Nanobody variants against UDP-glucose 4-epimerase

The target, UDP-glucose 4-epimerase: MAIKRLLVTKAAAEVIEQLKKENGELVFNQSGGCCDGTAPMCYAKSDFYVPSRNVKMGEICGCEFFIDKEQFEYFRHTEITIDVKEEKAAFGNSFSLEIDLGYQFITKSRIFTDEEYKEIEKDNL

The starting nanobody: QLQLVESGGGLVQAGGSMRLSCAASRNIENYGAGWHRQAPGKQRELVAKILIRNIYYADSVKGRFTISRDNTKNTVYLQMNSLKVEDTAVYYCAAHDFASGRLYWGQGTQVTVSS

Here is the predicted structure of the unmutated complex.
């Protein structure tokens, strides 16, 4: 059974499916700017230009998930789970699509065991 | 660094119109852009955002406000029609770098709608 780096919770998946109904195809990009944001950002695919330095980290709910190549080096040993929280008071502090629905996508992480890491590295990154 | 400078704010009568401009210090055609506002004692809220293909408006301004941009001038506009007293706020321009996820803000321009 293949080890996955990128997982999604049921709650996040439900929000993603609602966003697909409203916006069509989606794409995710992990932020890494000066604000120490490691938040996943969700856009309509038609509104997102994939930077040349970004690599595909995986897929969630059939949507591609990108990350800066150098930023990915910090996550090589890490399993990443995309979750969602309610964000009722903070409309407009983000361009991520879920904020318009009163949510905010978040990441949860754990370090792979040595055995898991050996398996994930076989899958070529 | 990206710098954003808003202009066009001021005093206007209810029912009137006003156009805000946001000049960017460099080309932002591949950024998302938007307008937010903050009334005294309230949290900043989205007014409108314009992305590569899609435009979004807050429900409170739909049909009255129009966001647009001129990429040759590195400028984002907010046309505000049928203004109401409750539109009184400091209006902030925002630009979103899709690659990094960074969000840049201007210093704001005051809009005051008198009854």
């Amino acid at each position: 059974m293949a080890i996955k780096r990128l997982l999604v919770t049921k709650a996040a998946a439900e929000v993603i499916e609602q966003l697909k109904k409203e916006n069509g195809e989606l794409v995710f990009n992990q932020s890494g700017g000066c604000c120490d944001g490691t938040a996943p950002m969700c856009y309509a695919k038609s509104d997102f230009y994939v930077p040349s330095r970004n690599v595909k980290m995986g897929e969630i709910c059939g949507c591609e998930f990108f990350i800066d190549k150098e930023q990915f080096e910090y996550f090589r040993h890490t399993e990443i789970t995309i979750d969602v929280k309610e964000e009722k008071a903070a409309f407009g502090n983000s361009f991520s699509l879920e904020i318009d629905l009163g949510y905010q996508f978040i990441t949860k992480s754990r370090i792979f065991t040595d055995e898991e890491y050996k398996e994930i590295e076989k899958d070529n990154l | 660094q990206l710098q954003l400078v808003e202009s066009g704010g001021g005093l206007v009568q209810a029912g009137g119109s006003m156009r805000l401009s946001c000049a960017a210090s460099r080309n932002i055609e591949n950024y998302g852009a938007g307008w937010h506002r903050q009334a005294p004692g309230k949290q900043r809220e989205l007014v409108a955002k314009i992305l590569i293909r899609n435009i979004y408006y807050a429900d409170s301004v739909k049909g009255r406000f129009t966001i647009s941009r001129d990429n040759t001038k590195n400028t984002v506009y907010l046309q505000m029609n049928s203004l109401k007293v409750e539109d009184t706020a400091v209006y902030y321009c925002a630009a979103h770098d899709f690659a990094s996820g960074r969000l840049y803000w201007g210093q704001g321009t005051q809009v005051t709608v008198s009854s």

The site combines the target's polar Ser46 and Asp47 with the aromatic rings of its Tyr43, Phe48, Tyr49 and Phe95. The binder's CDR2 lies against target Ser46 and Asp47, its CDR3 covers target Tyr43, and both loops reach target Phe95. Residues are numbered sequentially along each chain, without an antibody scheme. All structures and binding effects here are computed, and however plausible, none has been measured.

1. Binder Arg53→Asn, in CDR2, raises predicted affinity over the start. Both residues rest against target Ser46 and hydrogen-bond through their backbone to target Asp47. The short amide adds a bond to the Ser46 backbone, which probably explains the gain. This variant becomes the working design, the reference for comparison.

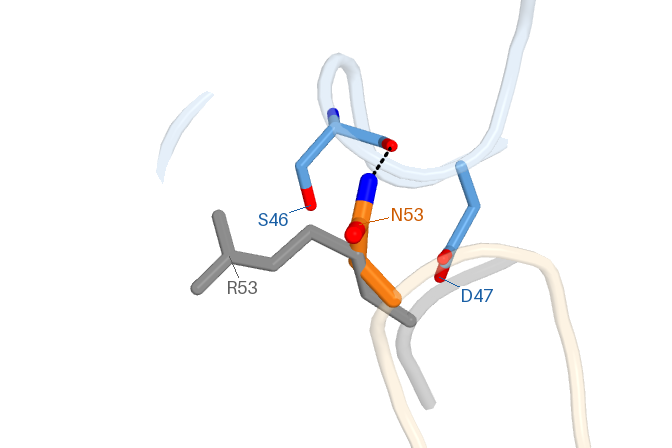
Arg53→Asn beside target Ser46 and Asp47, with the old side chain gray, the new one orange and target residues blue. In every panel, a dashed line is a polar contact in that particular model; some don't hold up in repeat predictions, and the text doesn't count them.

2. Next door, binder Ile52→Lys has a positive predicted effect. Position 52 gives up a backbone hydrogen bond to target Asp47 but stays against it and now reaches target Tyr49, as does binder Phe98. Lysine plausibly suits this spot by offering a long carbon chain to the ring and a positive charge near the acid. The mutation is kept.

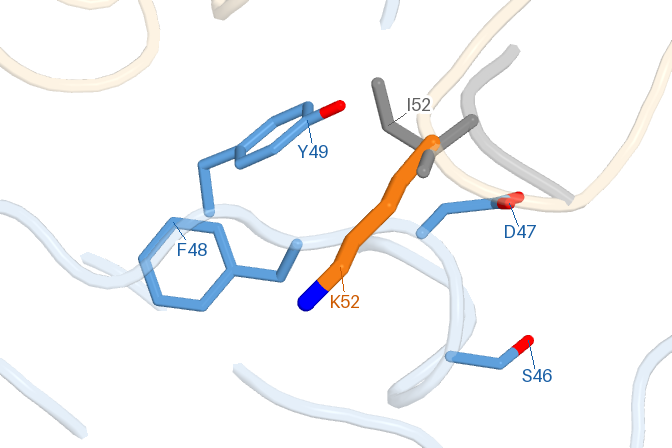
Ile52→Lys with target Asp47 and Tyr49.

3. With Gly101→Trp in the binder's CDR3, predicted affinity falls. Glycine only grazes target Ser31 and Met41, whereas the indole presses against both. Elsewhere, binder His36 moves from target Gly92 to Ser94, suggesting that the interface must adjust to the bulk. Glycine stays.

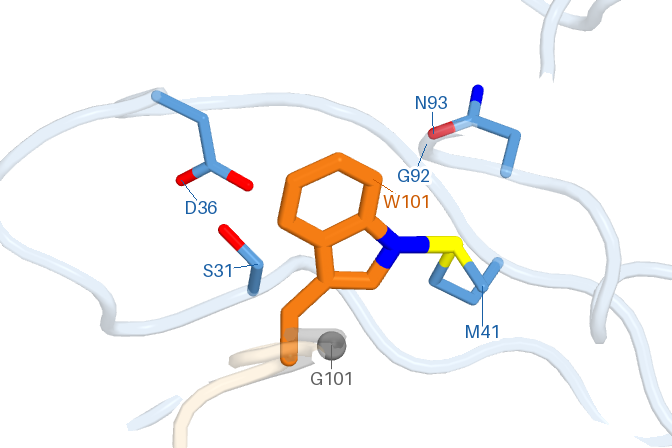
Gly101→Trp with target Ser31 and Met41.

4. The predicted effect of binder Gly101→Tyr is negative. Tyrosine lies along target residues Asn29 to Gly32 and hydrogen-bonds to the target's Asn54 and Asp68 backbone. However, binder Phe98 loses its backbone bond to target Asn29, so the new contacts may come at the cost of how CDR3 sits. The mutation is dropped.

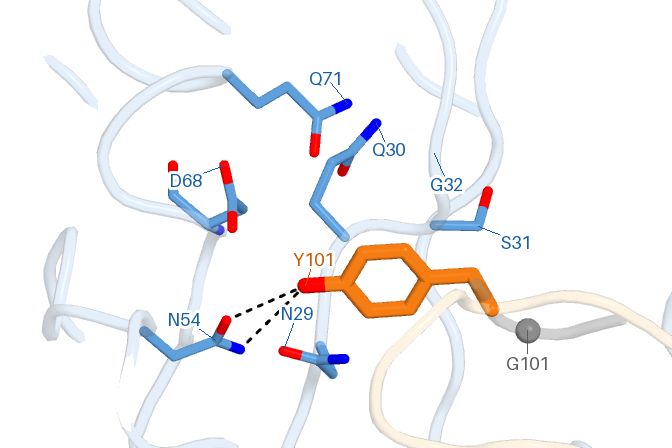
Gly101→Tyr with target Asn29, Ser31, Asn54 and Asp68.

5. Binder Tyr56→Phe, in CDR2, lowers predicted affinity sharply. In the working design, tyrosine hydrogen-bonds to target Asp47. Phenylalanine lacks the hydroxyl and merely brushes target Asn23. The missing bond is the likely cause, and tyrosine is retained.

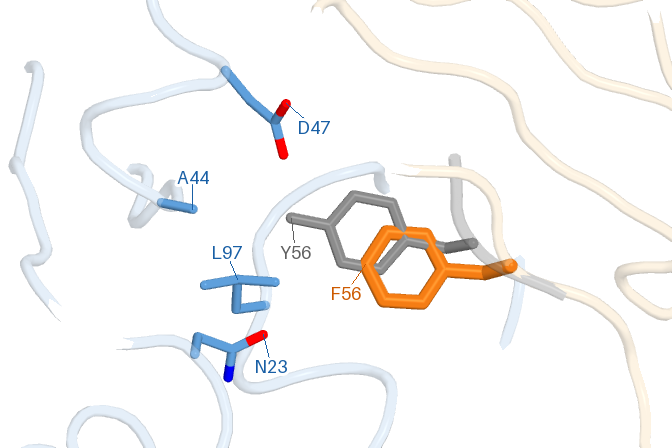
Tyr56→Phe with target Asn23, Asp47 and Leu97.

6. For binder Lys49→Trp, the predicted effect is strongly negative. This CDR2 lysine lies against target Phe95 and forms a salt bridge with target Asp100. A bulky, neutral ring may be a poor substitute for a flexible chain tipped with an amine, but the variant cannot be placed reliably, so its contacts are unknown. Lysine stays.

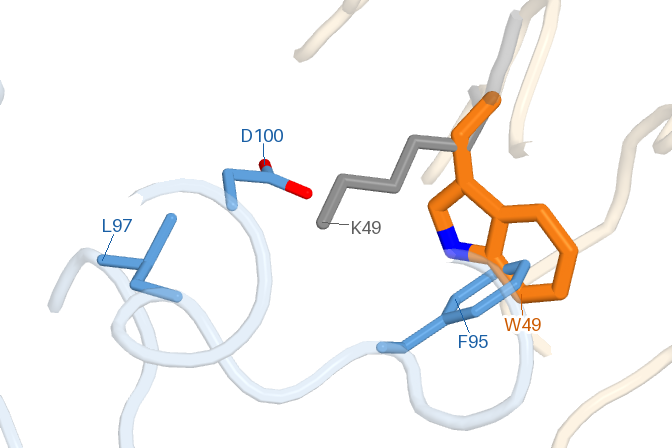
Lys49→Trp laid onto the earlier design's pose, with target Phe95, Leu97 and Asp100.

7. Predicted affinity falls with binder Ser100→Arg in CDR3. Both side chains only skim target Ser31 and Gly32, and binder Tyr56 gains contact with target Leu97. The contacts do not explain the decline. Serine is retained.

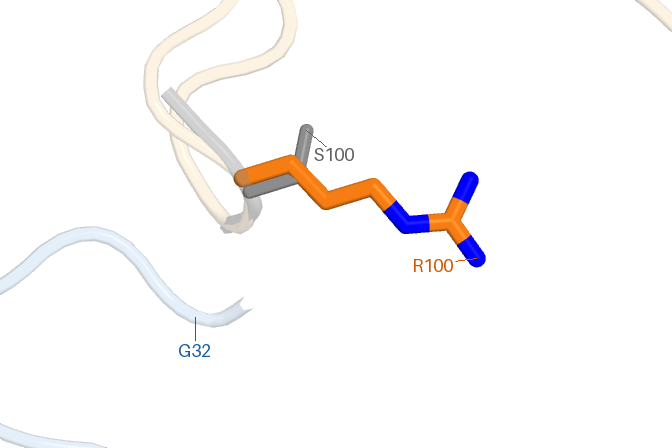
Ser100→Arg with target Gly32.

8. Binder Phe98→Tyr leaves predicted affinity about level. The CDR3 ring remains against target Tyr43 and Phe48, and the backbone bond to target Asn29 survives. A new hydrogen bond to the target's Asp47 backbone may be offset by losses, including contact with target Tyr49 and the salt bridge from binder Lys49. The working design keeps phenylalanine.

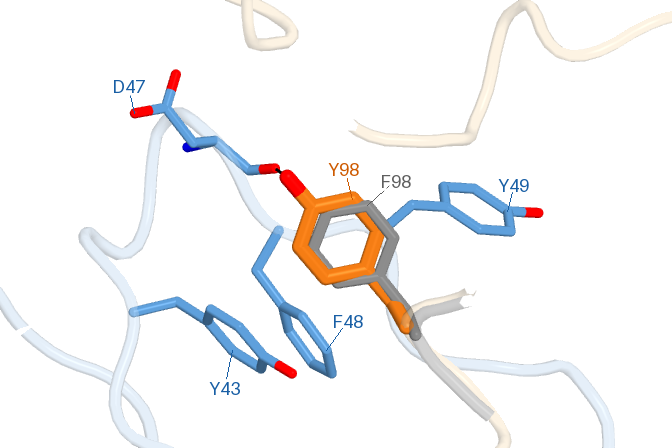
Phe98→Tyr with target Tyr43, Asp47, Phe48 and Tyr49.

9. With binder Lys49→Ile, predicted affinity falls steeply. Isoleucine offers hydrocarbon that might suit target Phe95, but it is shorter, branched and without an amine for polar partners. No dependable model of the complex emerges to test that reasoning, and the mutation is set aside.

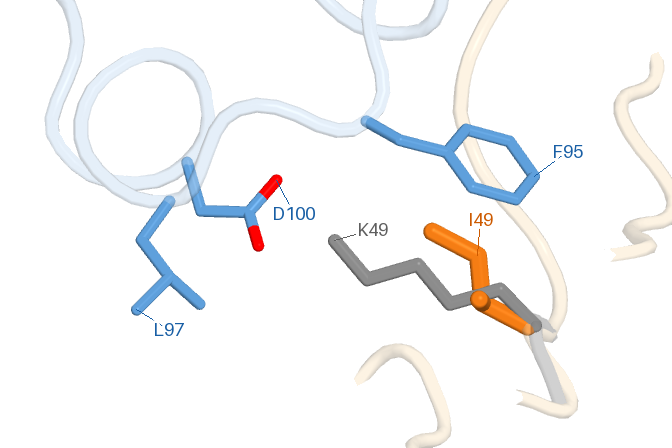
Lys49→Ile laid onto the earlier design's pose, with target Phe95, Leu97 and Asp100.

10. Binder His96→Trp, in CDR3, has a large negative predicted effect. Like histidine, tryptophan hydrogen-bonds to target Tyr43 and touches both it and Phe95, while also reaching target Met41. Yet binder His36 loses its bond to target Gly92, and binder Leu103 leaves target Ser94. The larger ring may crowd this region, so histidine stays.

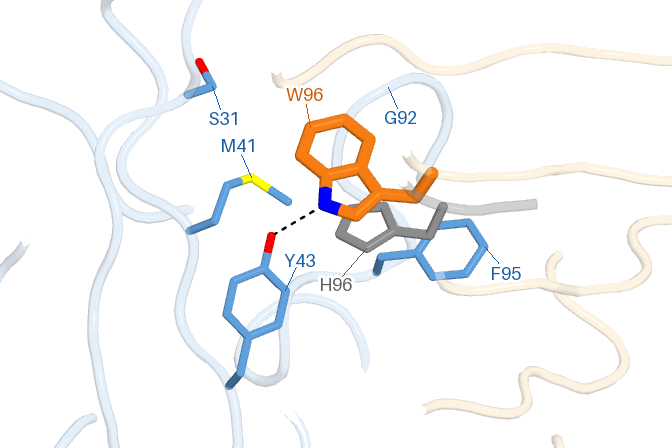
His96→Trp with target Met41, Tyr43 and Phe95.

11. Binder Ala99→Leu brings a large fall in predicted affinity. Either CDR3 residue contacts target Pro51, so the extra carbons find no new partner. Among other shifts, binder Asn30 leaves target Tyr49. Leucine perhaps displaces the loop from a spot where a methyl group fits, and alanine is retained.

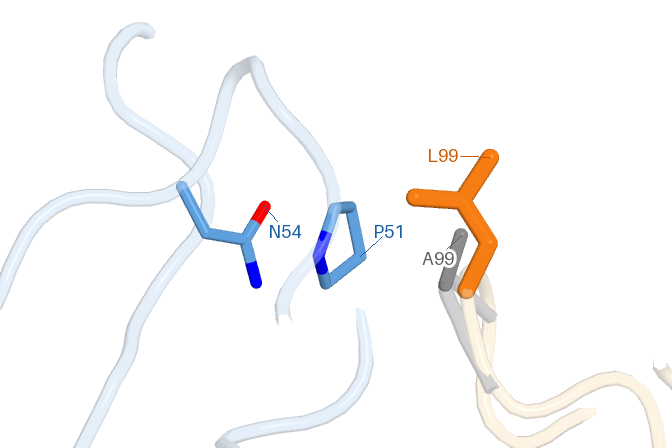
Ala99→Leu with target Pro51 and Asn54.

12. The predicted effect of binder Lys49→Thr is strongly negative. Again the complex cannot be modelled with confidence. Threonine is polar but probably too short to replace lysine near target Phe95 and Asp100. Aromatic, aliphatic and small polar replacements all fare badly, suggesting that lysine's combination of reach and amine matters. It remains in place.

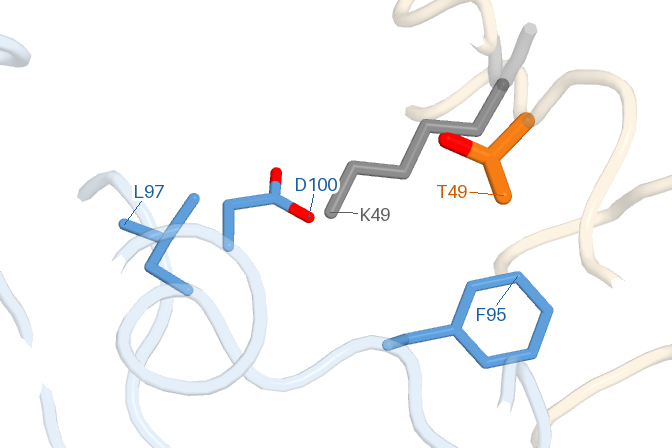
Lys49→Thr with target Phe95, Leu97 and Asp100.

13. Binder Gly101→Asp lowers predicted affinity. Aspartate adds hydrogen bonds to target Ser31 and the Gly32 backbone, but binder His96 loses packing against target Tyr43, and binder Phe98 loses its links to target Asn29 and Tyr49. Three different side chains now add local contacts yet do worse, so the loop probably benefits from glycine's small size or flexibility. Glycine is kept.

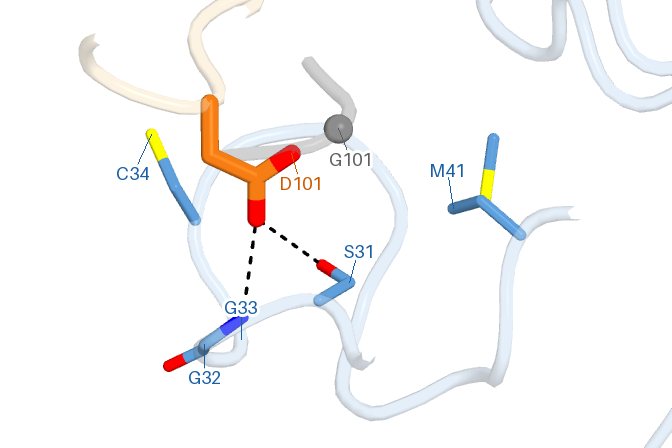
Gly101→Asp with target Ser31, Gly32 and Met41.

14. Binder His96→Met is roughly neutral for predicted affinity. Methionine lies against target Tyr43 and Phe95 without histidine's hydrogen bond. Since tryptophan keeps that bond and does far worse, fit appears to matter more here than hydrogen bonding. The working design keeps histidine.

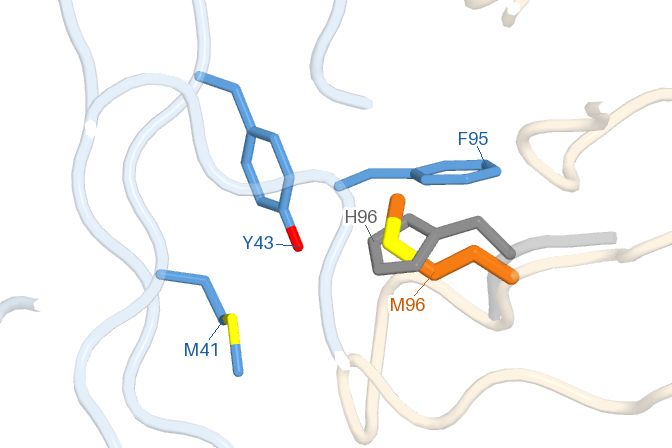
His96→Met with target Met41, Tyr43 and Phe95.

15. With binder Leu103→Asn in CDR3, predicted affinity rises. Leucine touches target Asn93, Ser94 and Phe95, while asparagine touches only Phe95. Binder His36 switches from target Gly92 to Ser94, and binder Lys49 trades its salt bridge for a bond to the Ser94 backbone. The polar residue may let this target loop settle better, though similar Ser94 bonds also appear in poorer variants and cannot be the whole explanation. The mutation joins the working design.

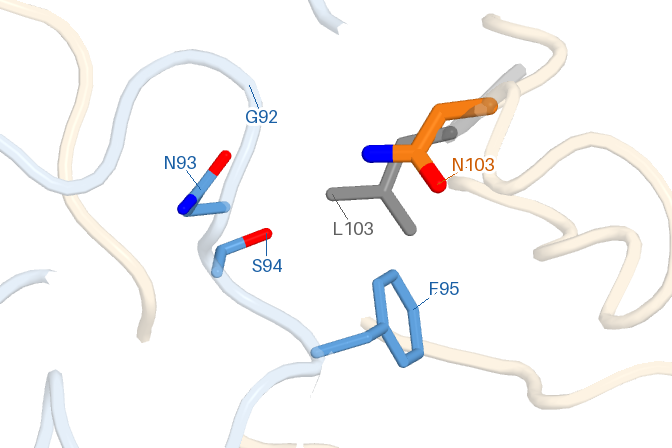
Leu103→Asn with target Gly92, Asn93, Ser94 and Phe95.

16. In CDR1, binder Ala33→Tyr makes little difference to predicted affinity. Neither residue does more than graze target Phe95. Binder Arg69 gains a hydrogen bond to target Tyr49 while binder Ser100 loses a backbone bond to target Gly32, possibly an even trade. Alanine stays.

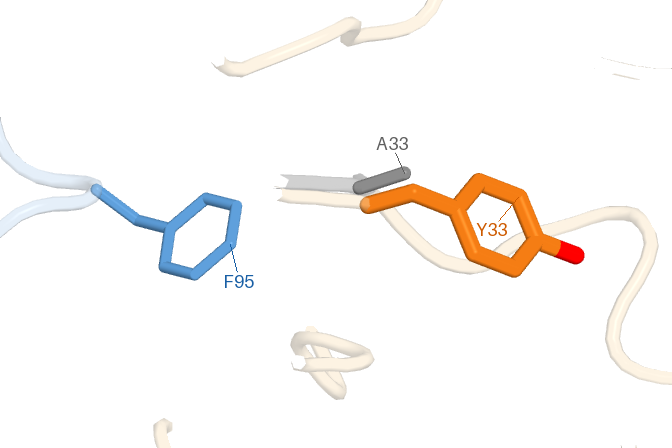
Ala33→Tyr with target Phe95.

17. Predicted affinity drops sharply with binder Gly34→Pro. Proline meets target Phe95 more closely than glycine does, but binder His36, Asn53 and Tyr56 lose packing against target Ser94, Ser46 and Leu97, respectively. Its rigid ring and missing backbone NH may distort the binder. The mutation is rejected.

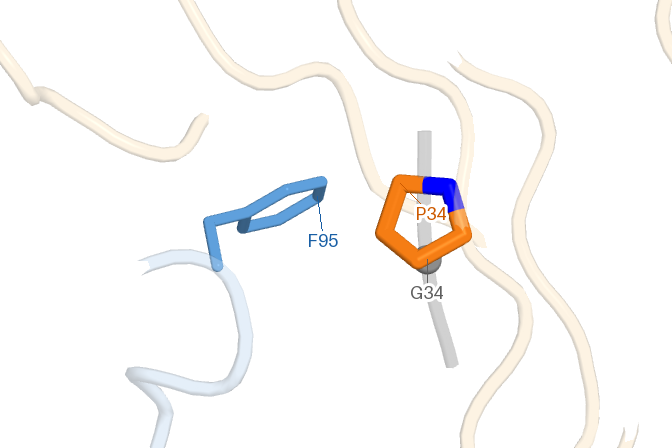
Gly34→Pro with target Phe95.

18. Binder Gly34→Ala leaves predicted affinity essentially unchanged. The methyl group reaches target Phe95, while binder Ser100 loses its backbone bond to target Gly32. A small side chain seems tolerated without any advantage, so glycine remains.

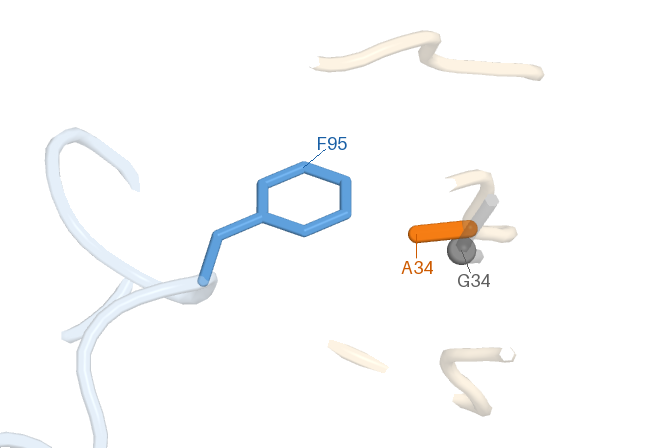
Gly34→Ala with target Phe95.

The best design overall carries Ile52→Lys/Arg53→Asn/Leu103→Asn. Its predicted affinity is far above that of the start, and its interface is modelled with moderate confidence.

Its sequence: QLQLVESGGGLVQAGGSMRLSCAASRNIENYGAGWHRQAPGKQRELVAKILKNNIYYADSVKGRFTISRDNTKNTVYLQMNSLKVEDTAVYYCAAHDFASGRNYWGQGTQVTVSS

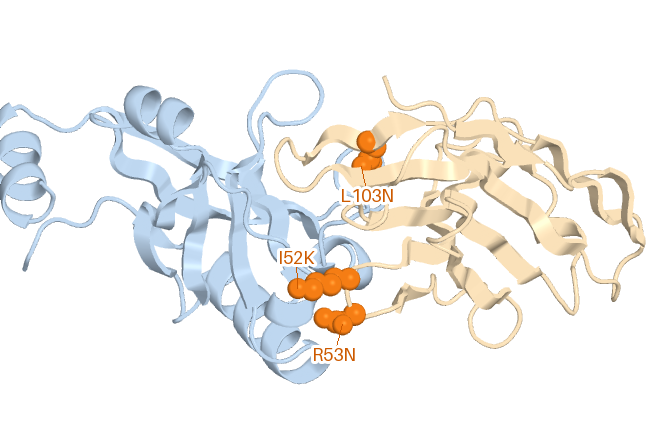
The final complex, with the target pale blue, the binder pale orange and side chains that differ from the start as orange spheres.

Around target Ser46, Asp47 and Tyr49, the predictions favor a polar CDR2, with binder Lys52 beside the acid and hydrogen bonds from Asn53, Asn54 and the Tyr56 hydroxyl. Near target Phe95, they favor asparagine over leucine at binder position 103 and lysine at 49, although its salt bridge appears dispensable. Against target Tyr43, they support a medium-sized histidine or methionine at binder position 96 and either phenylalanine or tyrosine at 98.

The predictions argue against replacing binder Lys49, removing the Tyr56 hydroxyl, placing tryptophan at 96 or proline at 34, and enlarging Ala99, Ser100 or Gly101. At that CDR3 tip, the small residues are favored even when larger ones touch more of the target.